# Minibinder edits against a bacterial anti-sigma factor antagonist

The target is a bacterial anti-sigma factor antagonist.

Target sequence: MVFMLKVHAKKLGNVTVLCLQGQIVNGETKALRDSMNSMLQTSVLILDFSRVTTVDAHGLGVLLELRAQTEENGIRFKLINVSKHLLKVFEITRLDTVFQISSAVEFFPAAASHRAMMQALKSCA

Starting binder sequence: MSEEVREFFKEYKRVLLKIRDPERRRLLRELFREELKHFRENRNDPEAISVSIRDFRGFLRWLAQ

Modelled complex:
């Protein structure tokens, strides 16, 4: 199915990156929720939006739920590679005020962790 | 139409009336129109409709703040 959301988890130490591909929309949010429930043992959860084409109200709701769950569990929740179109939707809805939206470089202060994480993020694309 | 869907429509209308920003009202109306399409397409799958309502409500409550 060309519209199915694919979620691929990559782990590097205490950081988990969810590589998302497709649409985070009605009927496609279960994969993200399921992946997220199994990842609550990480310290940092990063969602890579480089291959996400669309997010609707259901997707925005699931992202808010994920933020609440990660915050409750002390997990840093970050979004990377958010398109300009989607960033505008976040701005209109004020979700940009509660989502940490950054470049991958800003997440990794230690040089060894940074290099390994940058390698993992390249394979998401 | 189920009681859950009727209550969801009421909640949507209440939230829309609270939003004064024209851009946010327009976006919410667009998203709701797509939701109506999904309800029609999935009317024979009540679990899918219930999950969809739950997700949309999270967003509605956020938007109403």
């Amino acid at each position: 199915m060309v519209f199915m959301l694919k979620v691929h988890a990559k782990k590097l130490g205490n950081v988990t990156v969810l590589c998302l591909q497709g649409q985070i929309v009605n009927g496609e949010t279960k994969a993200l929720r399921d992946s997220m429930n199994s990842m609550l043992q990480t310290s940092v959860l990063i969602l890579d939006f480089s291959r996400v084409t669309t997010v609707d109200a259901h997707g925005l709701g699931v992202l808010l739920e994920l933020r609440a769950q990660t915050e409750e569990n002390g997990i840093r929740f970050k979004l990377i590679n958010v398109s300009k179109h989607l960033l505008k939707v976040f701005e209109i809805t004020r979700l940009d005020t509660v989502f940490q939206i950054s470049s991958a470089v800003e997440f990794f202060p230690a040089a060894a962790s940074h290099r390994a994480m940058m390698q993992a993020l390249k394979s998401c694309a | 139409m189920s009681e859950e869907v009727r209550e969801f429509f009421k909640e949507y209308k209440r939230v829309l009336l609270k939003i004064r920003d024209p851009e946010r009202r327009r976006l919410l109306r667009e998203l709701f129109r797509e939701e109506l399409k999904h309800f029609r397409e999935n009317r024979n799958d009540p679990e899918a409709i219930s999950v969809s309502i739950r997700d949309f409500r999270g967003f509605l409550r956020w938007l109403a703040q």

All structures and binding effects described here are predictions; none of the binders has been made or assayed.

## S52Q

With S52Q in binder helix 3, the design ranks worse than the start, which remains the running best. Neither version settles reliably on the target, so contacts cannot explain the drop.

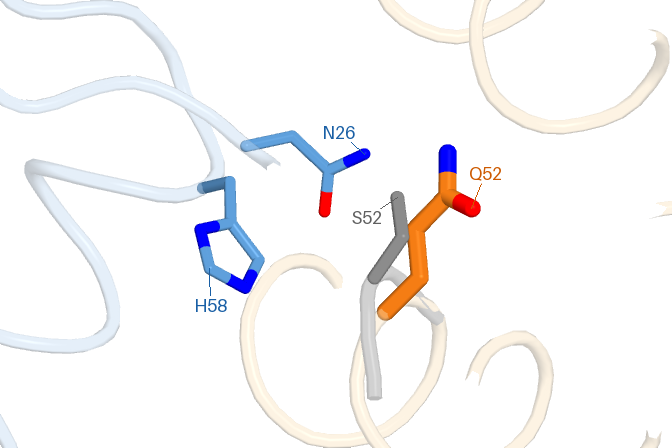
S52Q near target N26 and H58, with the old side chain in gray, the new one in orange and target residues in blue. In every panel, a dashed line is a polar contact in that particular model; the text follows the consensus of the predictions, so the two can differ.

## H38Y

H38Y, in helix 2, leaves the ranking essentially unchanged and is not kept. The binder's placement is uncertain with either ring.

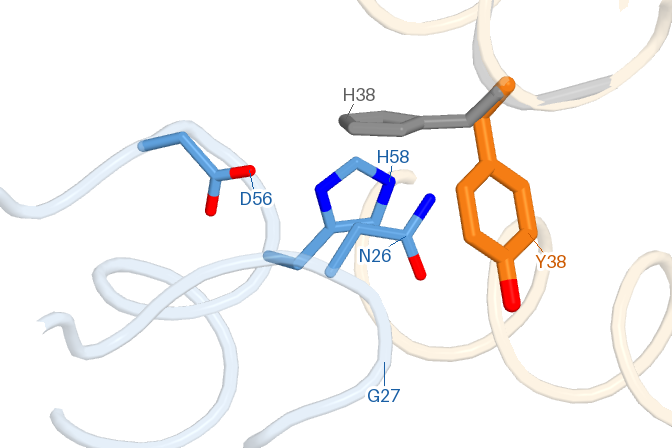
H38Y with target N26, G27, D56 and H58.

## L63M

The predicted effect of L63M, in helix 3, is strongly positive. The binder now adopts a defined position, with M63 against target T93. Methionine's flexible, unbranched chain may fit this surface better than leucine's. This design becomes the running best.

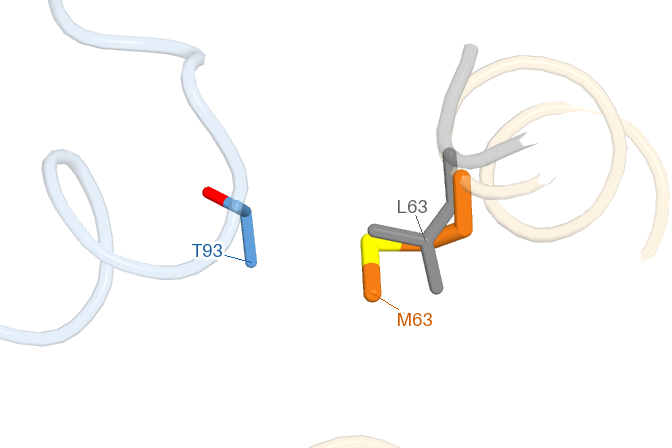
L63M with target T93.

## S52A and G58V

Together, S52A and G58V in helix 3 are predicted to stabilize the complex, and both are carried forward. A52 gives up serine's hydrogen bond to target N26 but retains a backbone hydrogen bond with target H58. Where glycine made no lasting contact, V58 rests against target G61, L64 and E65. The added nonpolar contact is a plausible benefit, although neither edit is assessed alone.

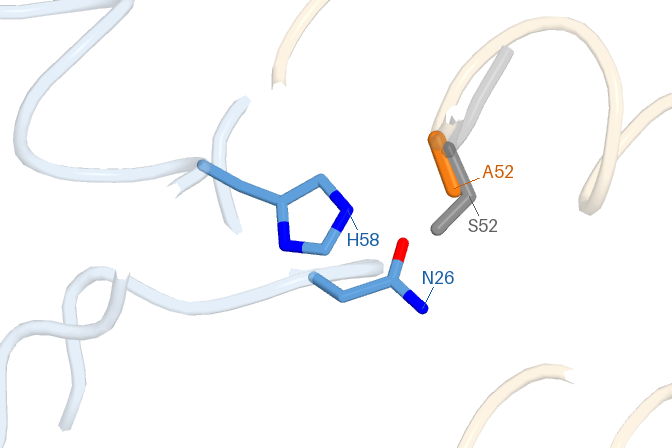
S52A with target N26 and H58.

## D55G

D55G, also in helix 3, ranks better and joins the running best. The aspartate formed a salt bridge with target R33 and touched target H58, but lay near the negative charge of target E65. Glycine only grazes target A57, H58 and G61. Elsewhere, binder L27 gains contact with target V89, and binder E35 switches its hydrogen bond from target H58 to N26. Relief of repulsion or crowding may outweigh the lost salt bridge.

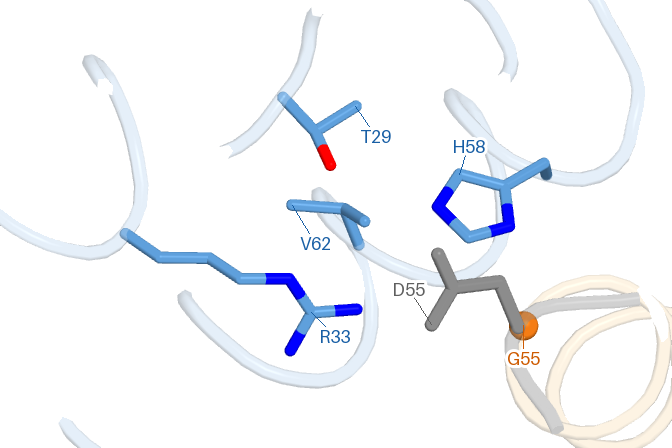
D55G with target T29, R33, H58 and V62.

## E23Y and A52V

Combining E23Y in helix 2 with A52V in helix 3 has a strongly negative predicted effect, and both are discarded. Tyrosine loses the glutamate's salt bridge with target K88 and most of its contact with target I92. V52 presses against target N26, which alanine only brushed, while binder E35 loses its hydrogen bond to N26 and approaches the negatively charged target D56. Either edit could be responsible.

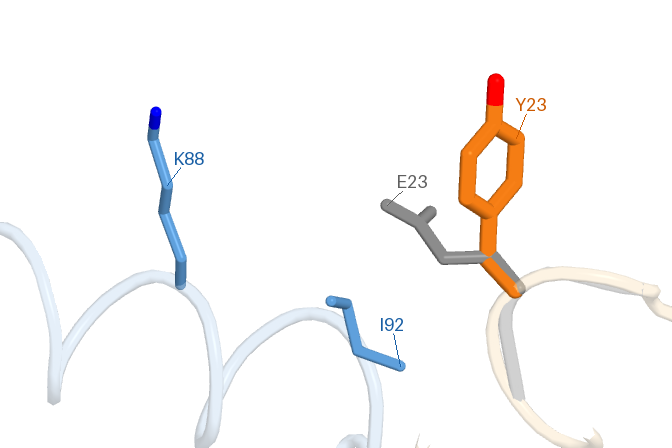
E23Y with target K88 and I92.

## L31K, F56S, V58T and F59L

The design with L31K, F56S, V58T and F59L ranks far worse and is dropped. In helix 2, K31 trades leucine's contacts with target D56 and A57 for contact with target V89 and a hydrogen bond to the backbone of target V55. In helix 3, S56 loses most of the ring's contact with target A57, T58 adds a hydrogen bond to target E65, and L59 additionally reaches target L95. The new hydrogen bonds may not repay the loss of nonpolar side chains.

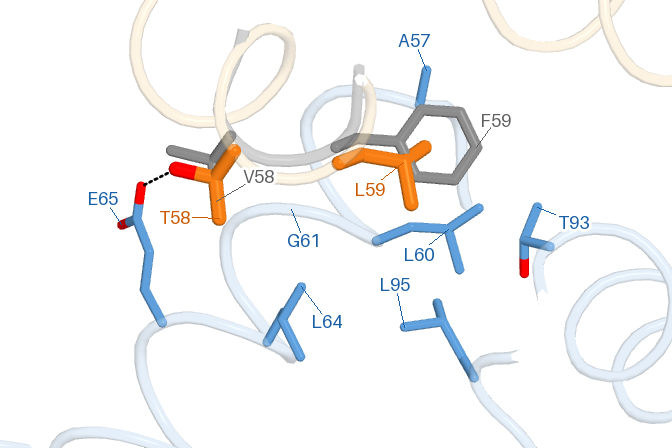
F59L and V58T with target A57, L60, G61, L64, E65, T93 and L95.

## W62H

W62H, in helix 3, is predicted to be about neutral, so the running best keeps tryptophan. Histidine loses contact with target R94 and V98, but still touches target L64 and L95 and hydrogen bonds to the backbone of target T93. The shared contacts may be the ones that matter most.

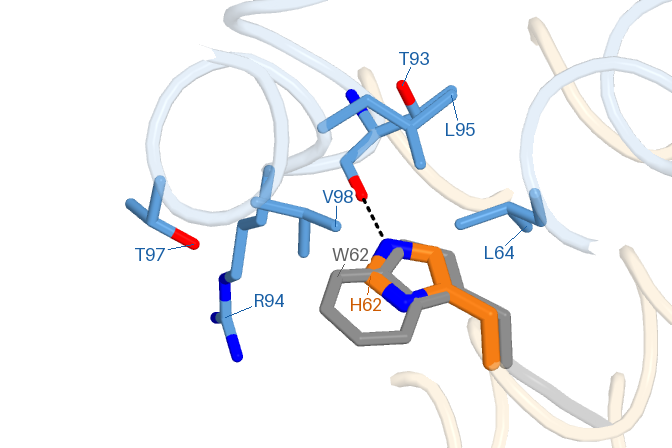
W62H with target L64, T93, R94, L95, T97 and V98.

## E35V

On its own, E35V in helix 2 is predicted to destabilize the complex greatly, and it is rejected. Valine cannot replace the glutamate's hydrogen bond to target N26 and finds no other lasting partner. This suggests that the site needs a polar group able to reach N26.

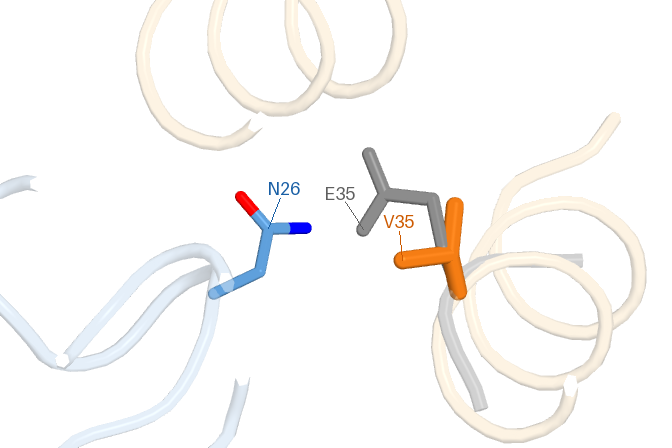
E35V with target N26.

## E35N, H38Y, V51D and F59L

E35N, H38Y, V51D and F59L together have a positive predicted effect and give the new running best. In helix 2, N35 preserves the hydrogen bond to target N26 without a charge, and Y38 lies against N26 as histidine did. In helix 3, D51 forms a salt bridge with target R33 and a backbone hydrogen bond with target H58, which valine only skimmed. L59 keeps contact with target A57 and L60 but not T93. Binder R54 also pairs with target E65, although it sits near the positive R33. The new salt bridges may help, but no single edit can be credited.

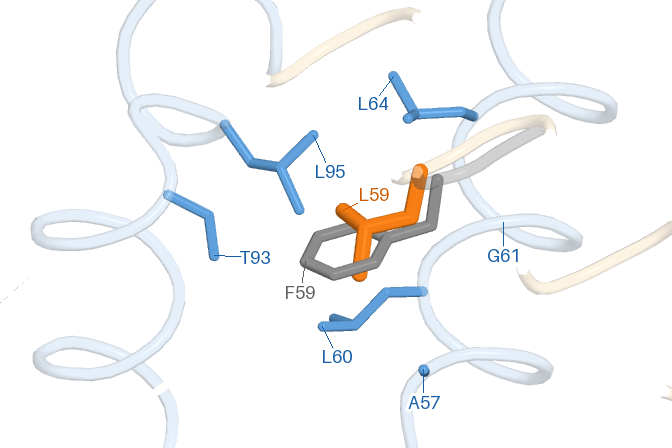
F59L with target A57, L60, G61, L64, T93 and L95.

## A52L

With A52L alone, the design ranks far worse, and alanine stays. Leucine lies against target N26 and makes a backbone hydrogen bond with it, but the bond from binder N35 to N26 disappears. As with valine earlier, extra bulk here seems to displace binder residue 35 from its partner.

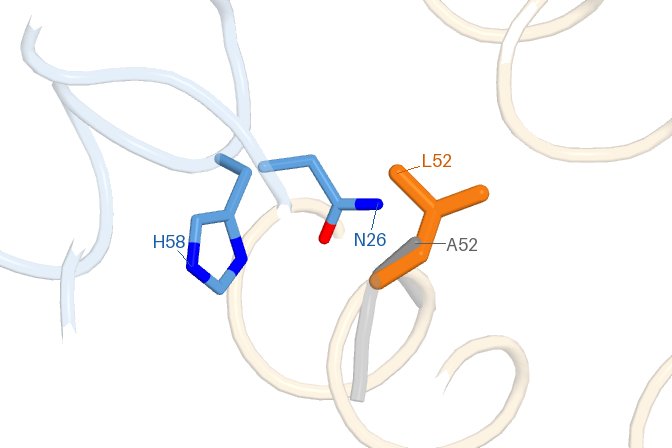
A52L with target N26 and H58.

## L31V, N35T, A52L and V58D

L31V, N35T, A52L and V58D are jointly predicted to be strongly destabilizing, and none is kept. The binder can no longer be placed reliably, so the new contacts are unknown. A52L is already unfavorable alone, and V58D would put a negative charge where valine touched target L64 and E65.

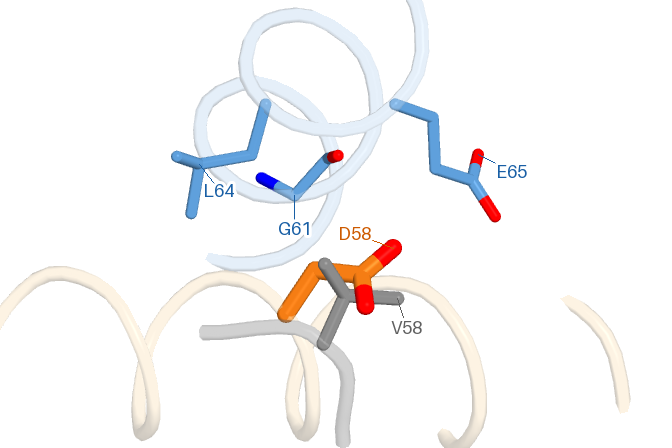
V58D with target G61, L64 and E65, the variant overlaid on the earlier design's pose.

## L27K, L31V, D51L and V58T

For L27K, L31V, D51L and V58T, the predicted effect is strongly negative, leaving the running best unchanged. Again no dependable binding position emerges. Possible costs include a charge where binder L27 met the nonpolar target V89 and I92, and removal of the carboxylate that paired with target R33.

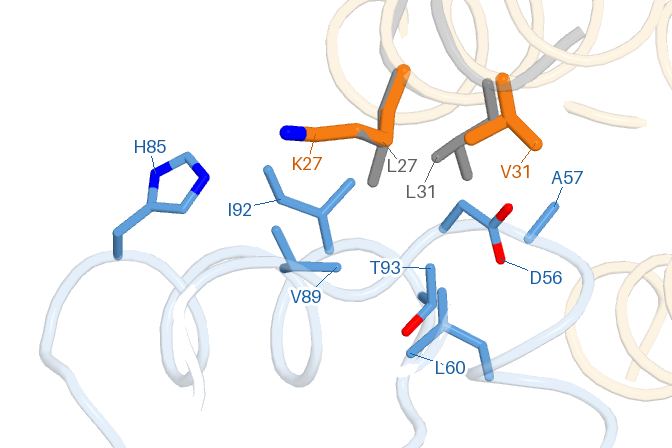
L27K and L31V with target D56, A57, L60, H85, V89, I92 and T93, the variant overlaid on the earlier design's pose.

## L27S, L31I, V58H and M63I

The combination of L27S, L31I, V58H and M63I ranks much worse and is set aside. S27 loses target V89, I31 exchanges target D56 for I92, H58 of the binder loses target L64, and I63 no longer holds target T93. Binder E23 also loses its salt bridge with target K88, while binder L28 and F32 gain contacts. Helix 2 appears to shift, and the cost cannot be assigned to one edit.

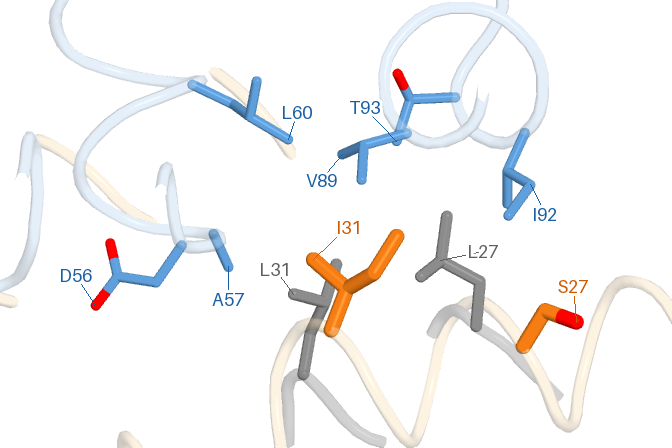
L31I and L27S with target D56, A57, L60, V89, I92 and T93.

## L27I, Y38N, D51I and V58Y

A large predicted destabilization follows L27I, Y38N, D51I and V58Y, so the running best stands. The binder's placement is too uncertain for contacts to explain the result. Isoleucine cannot form the salt bridge with target R33, and tyrosine may be too large for valine's place over target G61.

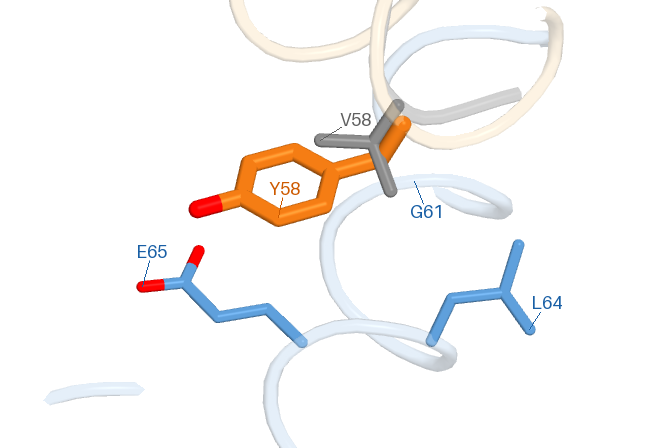
V58Y with target G61, L64 and E65.

## N35H, A52F, F56M and L59M

With N35H, A52F, F56M and L59M, the design ranks far worse and is not adopted. F52 rests on target N26 and H58, M56 adds contact with target H58, and M59 extends to target T93 and L95. However, binder H35 makes no lasting contact, and the salt bridge from binder E23 to target K88 disappears. A large residue at binder position 52 again coincides with a lost hydrogen bond to N26, which the extra packing apparently does not offset.

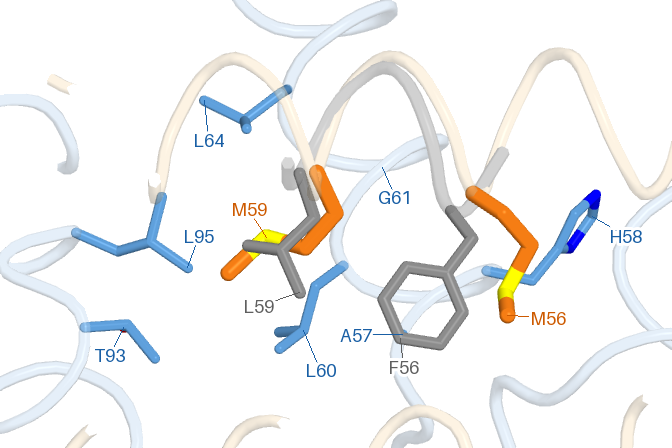
L59M and F56M with target A57, H58, L60, G61, L64, T93 and L95.

## The best design and what the target favors

The best design overall carries E35N, H38Y, V51D, S52A, D55G, G58V, F59L and L63M. It ranks far better than the start, and its interface is predicted with confidence.

Final binder sequence: MSEEVREFFKEYKRVLLKIRDPERRRLLRELFRENLKYFRENRNDPEAISDAIRGFRVLLRWMAQ

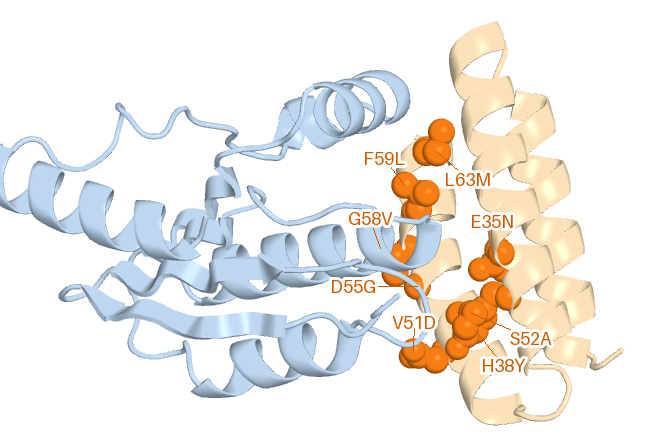
The final complex, with the target in pale blue, the binder in pale orange and side chains that differ from the start as orange spheres.

The predictions favor a largely nonpolar binder face. In helix 2, L27 covers target V89 and I92, and L31 meets target D56 and A57. In helix 3, F56 and L59 surround target A57, V58 lies over target G61 and L64, and M63 meets target T93. Of these, only methionine at 63 is supported by a single-edit comparison. Binder position 62 accepts tryptophan or histidine, both of which hydrogen bond to the backbone of target T93.

Around this face, the favored designs have glutamate or asparagine at binder position 35 to hydrogen bond with target N26, and small residues at 52 and 55. The best also pairs binder E23, D51 and R54 with target K88, R33 and E65, respectively, although these salt bridges are not assessed individually.

The predictions argue most directly against bulk at binder position 52, valine at 35 and aspartate at 55. Polar or charged replacements at 27, 31, 56 and 58 also appear unfavorable, but that evidence comes only from combined edits.